The target was a helix-turn-helix transcriptional regulator from the Terrabacteria group, possibly just one domain of the full protein. The site was a largely helical patch mixing hydrophobic and polar side chains, and the binder was a nanobody (VHH). All structures and binding outcomes here came from computational prediction, and none was measured in an assay.

Target sequence: MTNSKQINIYNVIGKNIKKYRKEKGFTQRKLAETLLLSESFIAKLESDTYQTISIDTLEQIAIFLNVDITNFFDKSIVEEKKELVMS

Starting nanobody: QVQLVESGGGLVQAGGSLRLSCAASGSDLIIQTMGWYRQAPGKERELVAAITLLGTIKYADSVKGRFTISRDNAKNTVYLQMNSLKPEDTAVYYCNFIVVSEGGTGLITLDYWGKGTPVTVSS

Co-folded model of the target and the binder:
């Protein structure tokens, strides 16, 4: 029996992008403008809404932020809530 | 110090073509995004075209299908091929490079602008 919510990989990606973007000191606007993306797209991507992203775009973000692309798939960004609920 | 030098502007009749180029002086630059902007007298500067390091391209609606942007990373140079020119394309054209660098404890971006190259399209 599975009562847990299905993890949306795009929300995992978006939350990790937000983490590293803030860590490097960039606003959503600066990230979007530099990579020729819309600020609205970045905002939706980092939010809880459903927003897809191509691998090519993800690679551009990874290179710009100087972060390994695999870090954007780190599911621990969402597991903190599950661990807190279980303890 | 990074300096940008535009070339290729001038006077052309409507329907004609021009090719702009812009090269950065210096070595060891990581140029994330190269672009062309233009400003006509009495108007605000507007984006014409831009291209990222990995090849993503954006055009202003007014030039799509007529202008083509490209970059040569080995020469730190951006090009703008302008075809089917119209009098409303008359403006000073500026190149812009967004360079990514490490500063202090993180990443920074540095914006460089050329001096501008005038383009006049006569009817």
């Amino acid at each position: 029996m599975t009562n847990s919510k299905q993890i949306n990989i795009y929300n995992v990606i978006g939350k990790n992008i937000k983490k590293y973007r803030k860590e490097k000191g960039f606003t959503q606007r600066k990230l979007a403008e530099t990579l020729l993306l819309s600020e609205s797209f970045i905002a939706k991507l980092e939010s809880d809404t459903y927003q897809t992203i191509s691998i090519d775009t993800l690679e551009q973000i990874a290179i710009f932020l100087n972060v390994d692309i695999t870090n954007f798939f780190d599911k621990s960004i969402v597991e903190e809530k599950k661990e807190l609920v279980m303890s | 110090q990074v300096q940008l030098v535009e070339s290729g502007g001038g006077l052309v009749q409507a329907g004609g073509s021009l090719r702009l180029s812009c090269a950065a002086s210096g070595s060891d630059l990581i140029i994330q995004t190269m672009g062309w902007y233009r400003q006509a007298p009495g108007k605000e500067r507007e984006l014409v075209a831009a291209i990222t390091l990995l090849g993503t391209i954006k055009y202003a609606d007014s030039v799509k299908g007529r202008f083509t942007i490209s970059r040569d990373n080995a020469k730190n140079t951006v090009y703008l091929q302008m075809n089917s020119l119209k009098p409303e394309d008359t403006a000073v054209y500026y190149c812009n490079f967004i360079v990514v660098s490490e500063g202090g404890t993180g990443l920074i971006t540095l914006d460089y602008w050329g001096k501008g190259t005038p383009v006049t399209v006569s009817s």

Numbering runs sequentially along each chain, not by an antibody scheme. Every substitution was in the nanobody, and residues belong to it unless marked as the target's.

## Mutant 1: T109L

The T109L variant should bind far less tightly than the starting design. Thr109, in CDR3, had packed against target Phe26, Lys30 and Phe64 and hydrogen bonded to that lysine. Leucine is bulkier and has no hydroxyl, either of which could have mattered, but the mutant gave no reliable pose to inspect.

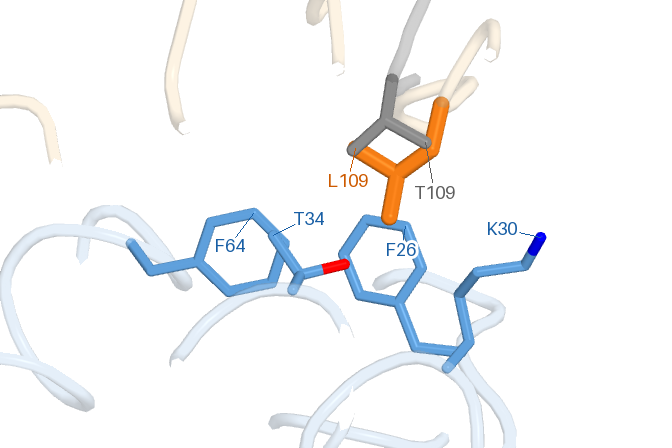
T109L near target Phe26, Lys30, Thr34 and Phe64, with the old side chain gray, the new one orange and target residues blue. In every panel, a dashed line is a polar contact in that particular model; the text counts only contacts that most of the models share.

## Mutant 2: T56I

Predicted affinity after T56I stood about level with the starting design. In CDR2, Thr56's hydrogen bond to target Gln60 gave way to isoleucine packing on the same residue, while Thr52 lost its contact with target Leu35. The trade seemed roughly even and was not kept.

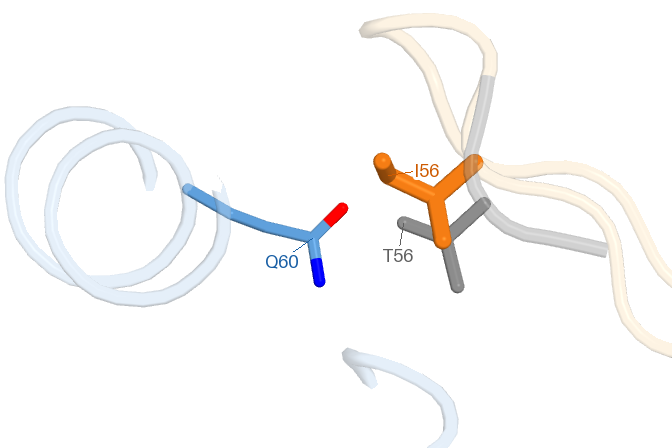
T56I beside target Gln60.

## Mutant 3: A50S/I51V

One would expect A50S/I51V to bind much more weakly than the starting design. In CDR2, Ala50 had rested on target Leu36, which Ile51 only grazed. No dependable complex emerged. A hydroxyl may have suited that leucine poorly, or the smaller valine may have loosened the loop's support.

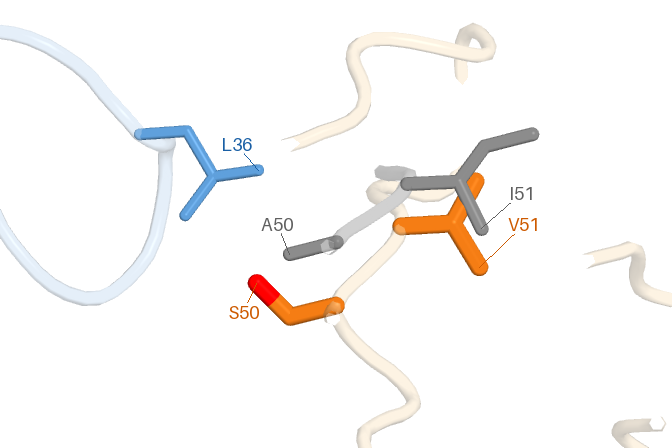
A50S/I51V next to target Leu36.

## Mutant 4: T52K

T52K was predicted to make the binder far less potent than the starting design. Thr52 had done two jobs in CDR2, packing on target Leu35 and Leu36 and hydrogen bonding to target Gln60. The mutant could not be placed with confidence, plausibly because a long, charged lysine did not fit beside those leucines.

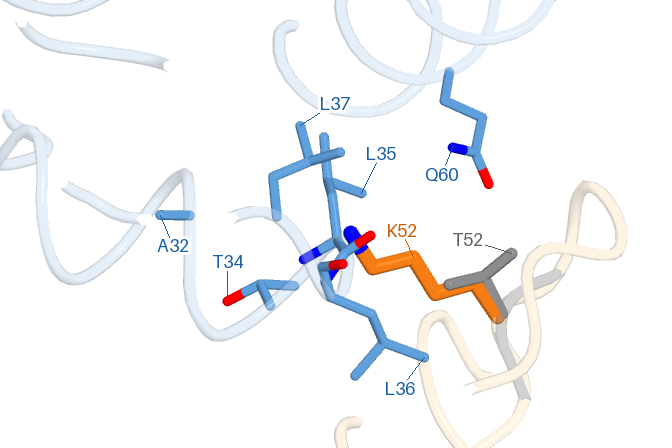
T52K laid onto the earlier design's pose, with target Ala32, Thr34, Leu35, Leu36, Leu37 and Gln60.

## Mutant 5: T52S/L107Y

The T52S/L107Y variant should bind far less tightly than the starting design. Serine kept the hydroxyl at 52 but dropped a methyl available for packing. Tyrosine enlarged CDR3's Leu107, which had lain against target Lys24, Phe26 and Leu65. The resulting pose was unreliable, and either substitution could have been responsible.

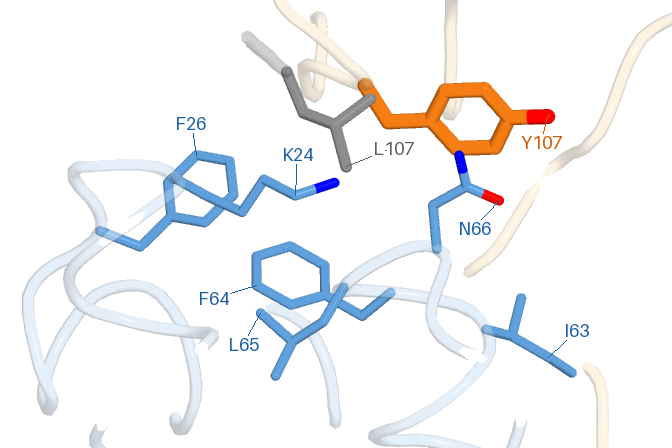
L107Y among target Lys24, Phe26, Ile63, Phe64, Leu65 and Asn66.

## Mutant 6: L54T/I98F

Computed affinity after L54T/I98F fell far below the starting design. Leu54 in CDR2 had covered target Glu59, Gln60 and Ile63, and Ile98 in CDR3 had touched target Thr34. No convincing pose remained. Threonine may have been too short and polar, phenylalanine too large, or both.

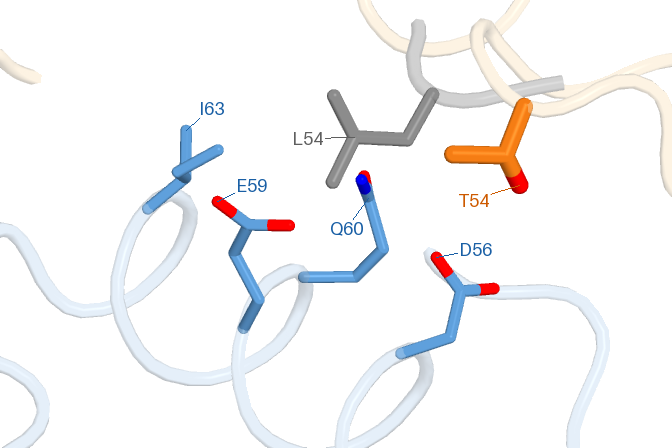
L54T facing target Asp56, Glu59, Gln60 and Ile63.

## Mutant 7: L54F/T109L

One would expect L54F/T109L to bind much more weakly than the starting design. It put a ring where Leu54 had met the target helix and again replaced Thr109, leaving the binding mode uncertain. Since T109L alone had done the same, this said little about phenylalanine at 54.

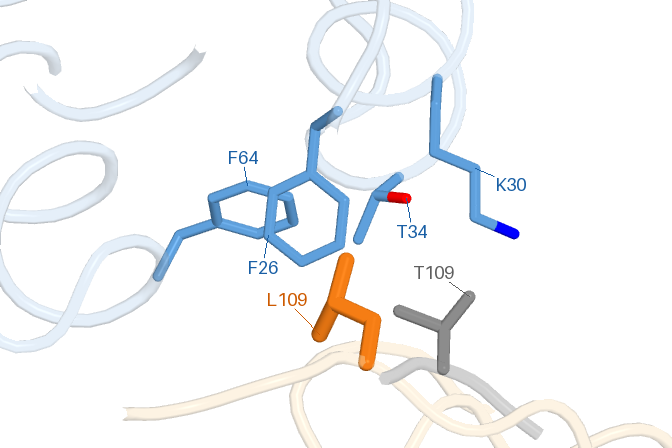
T109L with target Phe26, Lys30, Thr34 and Phe64.

## Mutant 8: Q32M

Q32M made the binder more potent than the starting design in the prediction. In CDR1, Gln32 had packed on target Thr34, Leu35 and Phe64, and methionine exchanged the Leu35 contact for target Ile63. Leu53 also reached that isoleucine, and Leu54 gained a backbone hydrogen bond to target Gln60. A flexible, nonpolar side chain probably suited this greasy patch better than an amide. This became the best design so far.

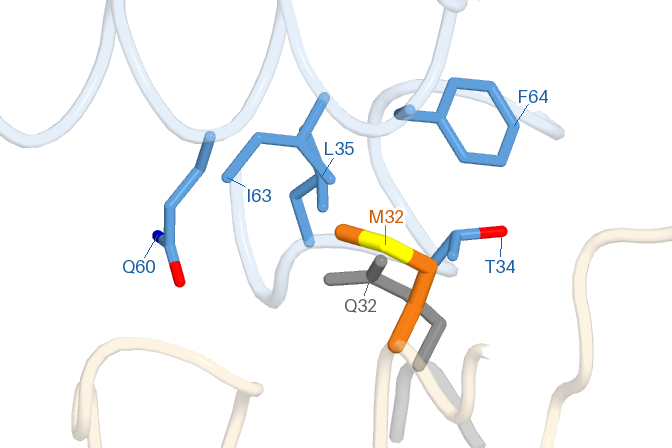
Q32M among target Thr34, Leu35, Gln60, Ile63 and Phe64.

## Mutant 9: L53I/V99A

The L53I/V99A variant should bind more tightly than the best design so far. Leu53 in CDR2 had packed on target Ile63, whereas isoleucine only brushed target Gln60 in this model. Position 99 in CDR3 made no consistent contact before or after, and Ile98 lost its packing on target Thr34. The contacts did not explain the gain, and neither substitution could be credited alone. Both were carried forward alongside Q32M.

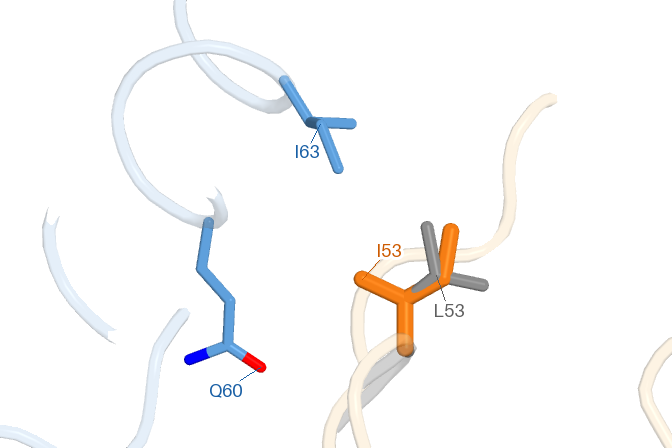
L53I near target Gln60 and Ile63.

## Mutant 10: G106L

Predicted affinity after G106L stood above that of the best design so far. Gly106 in CDR3 had hardly reached target Lys24, but leucine packed against it. Lysine's long hydrocarbon stem makes a reasonable partner for leucine, and replacing glycine may also have steadied the loop. G106L was kept.

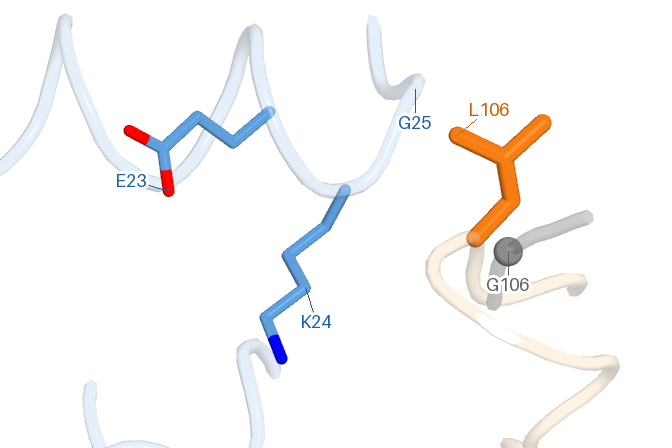
G106L beside target Glu23, Lys24 and Gly25.

## Mutant 11: I30T

One would expect I30T to bind more weakly than the best design so far. Either residue at this CDR1 position only skimmed target Ile63. Ile98 regained target Thr34, but Leu107 lost a backbone-to-backbone hydrogen bond that the best design so far made with target Lys24. Any effect was probably indirect.

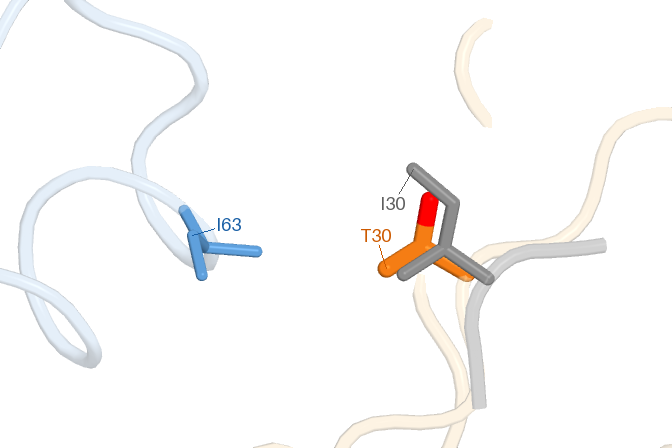
I30T near target Ile63.

## Mutant 12: I108G

I108G was predicted to leave the binder less potent than the best design so far. Position 108 in CDR3 made only glancing contact with target Phe26 before and after, but its neighbors suffered. Leu106 came off target Lys24, and Leu107 lost both its backbone bond to that lysine and its packing on target Phe26, although Ile98 returned to target Thr34. Glycine probably made this stretch too flexible.

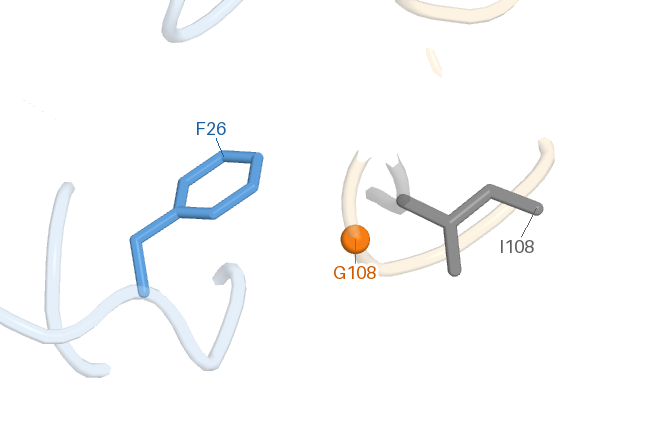
I108G next to target Phe26.

## Mutant 13: T52Y

The T52Y variant should bind far less tightly than the best design so far, and it yielded no trustworthy pose. Tyrosine has a hydroxyl, but carries it much farther out than the threonine that had bonded to target Gln60. As with lysine, there was probably too little room beside target Leu35 and Leu36.

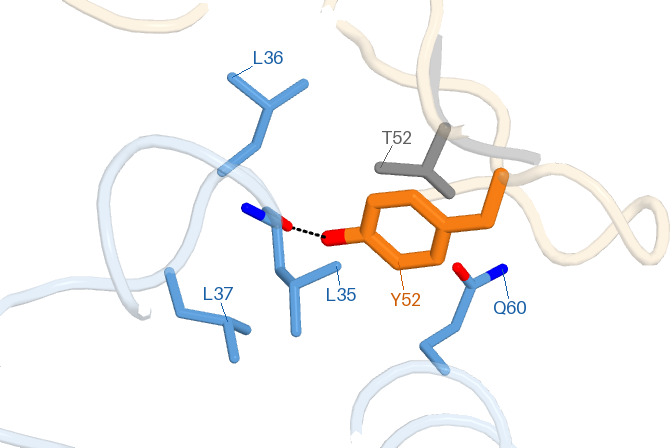
T52Y with target Leu35, Leu36, Leu37 and Gln60.

## Mutant 14: I53F/I98W

Computed affinity after I53F/I98W lay far below that of the best design so far. In that design's model, Ile53 packed on target Ile63 and Ile98 lightly touched target Thr34. With two aromatics added, no clear binding mode was found. Crowding was a plausible cause, though both mutants with a ring at 98 had also carried a second substitution.

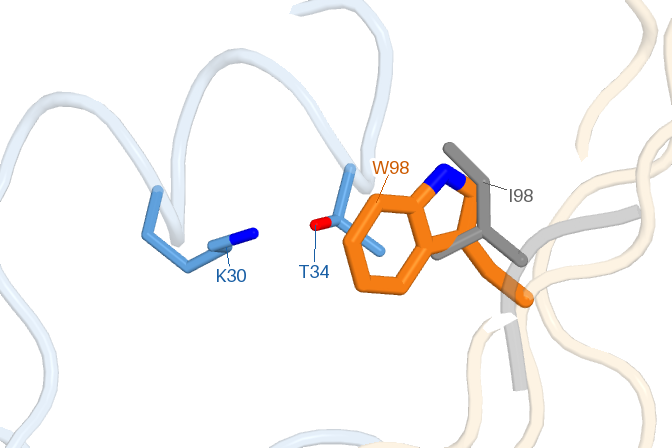
I98W near target Lys30 and Thr34.

## Mutant 15: D28L/T105P

One would expect D28L/T105P to bind about as tightly as the best design so far. Neither position 28 in CDR1 nor 105 in CDR3 held a lasting target contact before or after, which probably explained the tolerance. The pair was not kept.

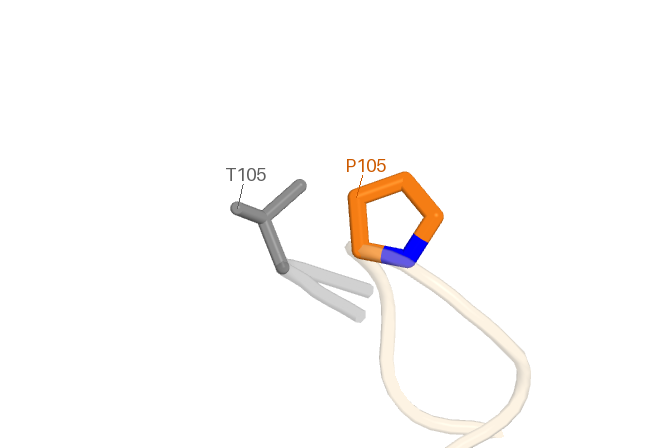
T105P, with no target residue close enough to be drawn.

## Mutant 16: L107E

L107E rendered the modelled binder less potent than the best design so far. Glutamate still packed on target Lys24 and Phe26, formed a salt bridge with the lysine, and packed against and hydrogen bonded to target Asn66. However, it gave up leucine's contact with target Leu65 and the backbone bond to target Lys24, while Leu54 lost target Ile63. The new polar contacts apparently did not repay those losses and the cost of stripping water from a charge.

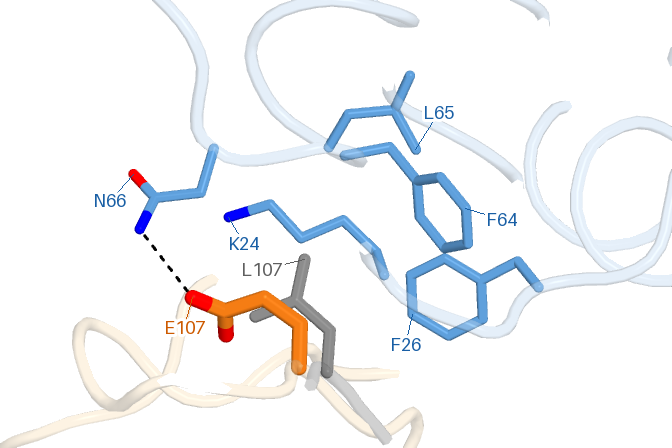
L107E among target Lys24, Phe26, Phe64, Leu65 and Asn66.

## Mutant 17: I30T/S101K

The I30T/S101K variant should bind about as well as the best design so far. Thr30 again just skimmed target Ile63, position 101 in CDR3 had no stable contact as serine or lysine, and Leu107 added packing on target Asn66. S101K seemed to offset the cost of I30T, but the contacts did not clearly show how. Neither was kept.

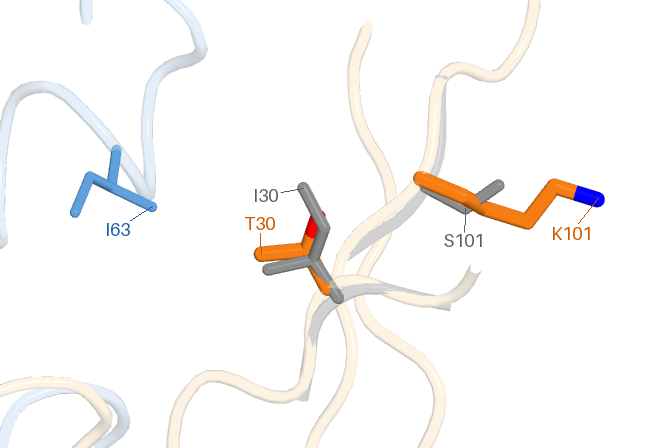
I30T/S101K, with target Ile63 drawn.

## Mutant 18: T56I/S101K

Predicted affinity after T56I/S101K stood below that of the best design so far. Ile56 again replaced a hydrogen bond to target Gln60 with packing, and Lys101 found no regular partner. Thr52 gained packing on that glutamine, but Leu54 lost its backbone bond to it. Losing both bonds may have mattered, although T56I alone had been neutral in the starting design, so the newer background or S101K could have contributed.

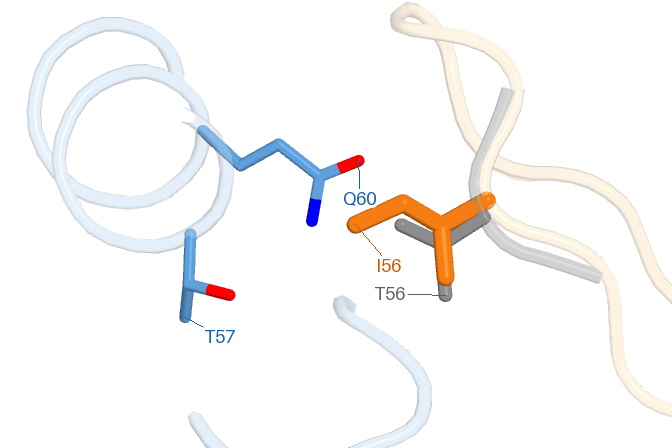
T56I beside target Thr57 and Gln60.

## Mutant 19: E102G

One would expect E102G to bind about as tightly as the best design so far. Glu102 in CDR3 had only grazed target Asn66. Glycine lost that touch, while Thr105 picked up packing on target Glu23. The glutamate seemed dispensable, but the substitution was not adopted.

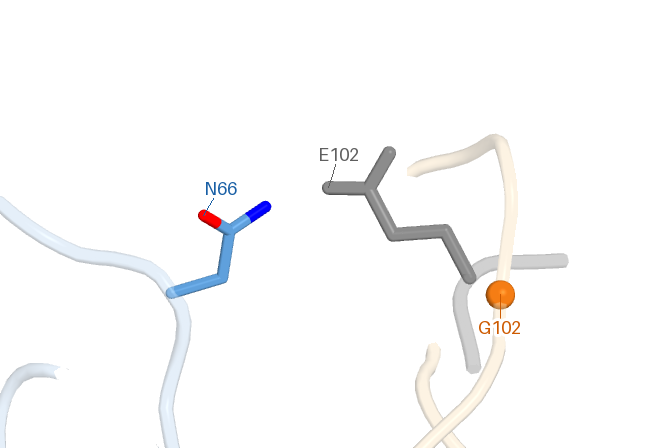
E102G near target Asn66.

## The best design and the target's preferences

The best design overall was Q32M/L53I/V99A/G106L. It was predicted to bind far better than the starting design, with moderate confidence in the modelled interface.

Final nanobody: QVQLVESGGGLVQAGGSLRLSCAASGSDLIIMTMGWYRQAPGKERELVAAITILGTIKYADSVKGRFTISRDNAKNTVYLQMNSLKPEDTAVYYCNFIAVSEGGTLLITLDYWGKGTPVTVSS

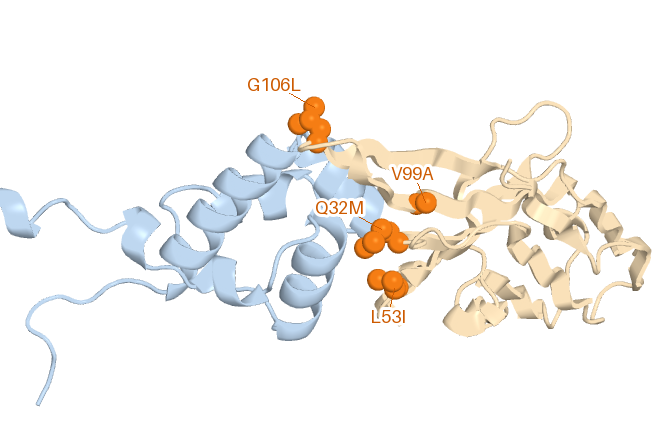
The final complex, with the target pale blue, the binder pale orange and side chains that differ from the start as orange spheres.

The predictions favored nonpolar, non-aromatic side chains over the target's hydrophobic patches. Met32, Ile53, Leu54 and Val100 together covered target Ile63 and Phe64. Leu106 and Leu107 lay along target Lys24, with Leu107 also reaching target Phe26 and Leu65 and adding a backbone bond, apparently supported by Ile108.

They also favored small residues at the close contacts. Thr33, Ala50 and Thr52 met target Leu36, with Thr33 bonding to the backbone of target Thr34. Thr52, Thr56 and the Leu54 backbone hydrogen bonded to target Gln60. Thr109 packed on target Phe26, Lys30 and Phe64, although its initial hydrogen bond to that lysine was absent from the final model, as was an initial salt bridge from Asp111.

The clearest things to avoid were large side chains at 52, leucine at 109, glutamate at 107 and glycine at 108. Aromatics at 53, 54, 98 and 107 appeared only in double mutants that fared poorly, so they remained suspect without being individually ruled out.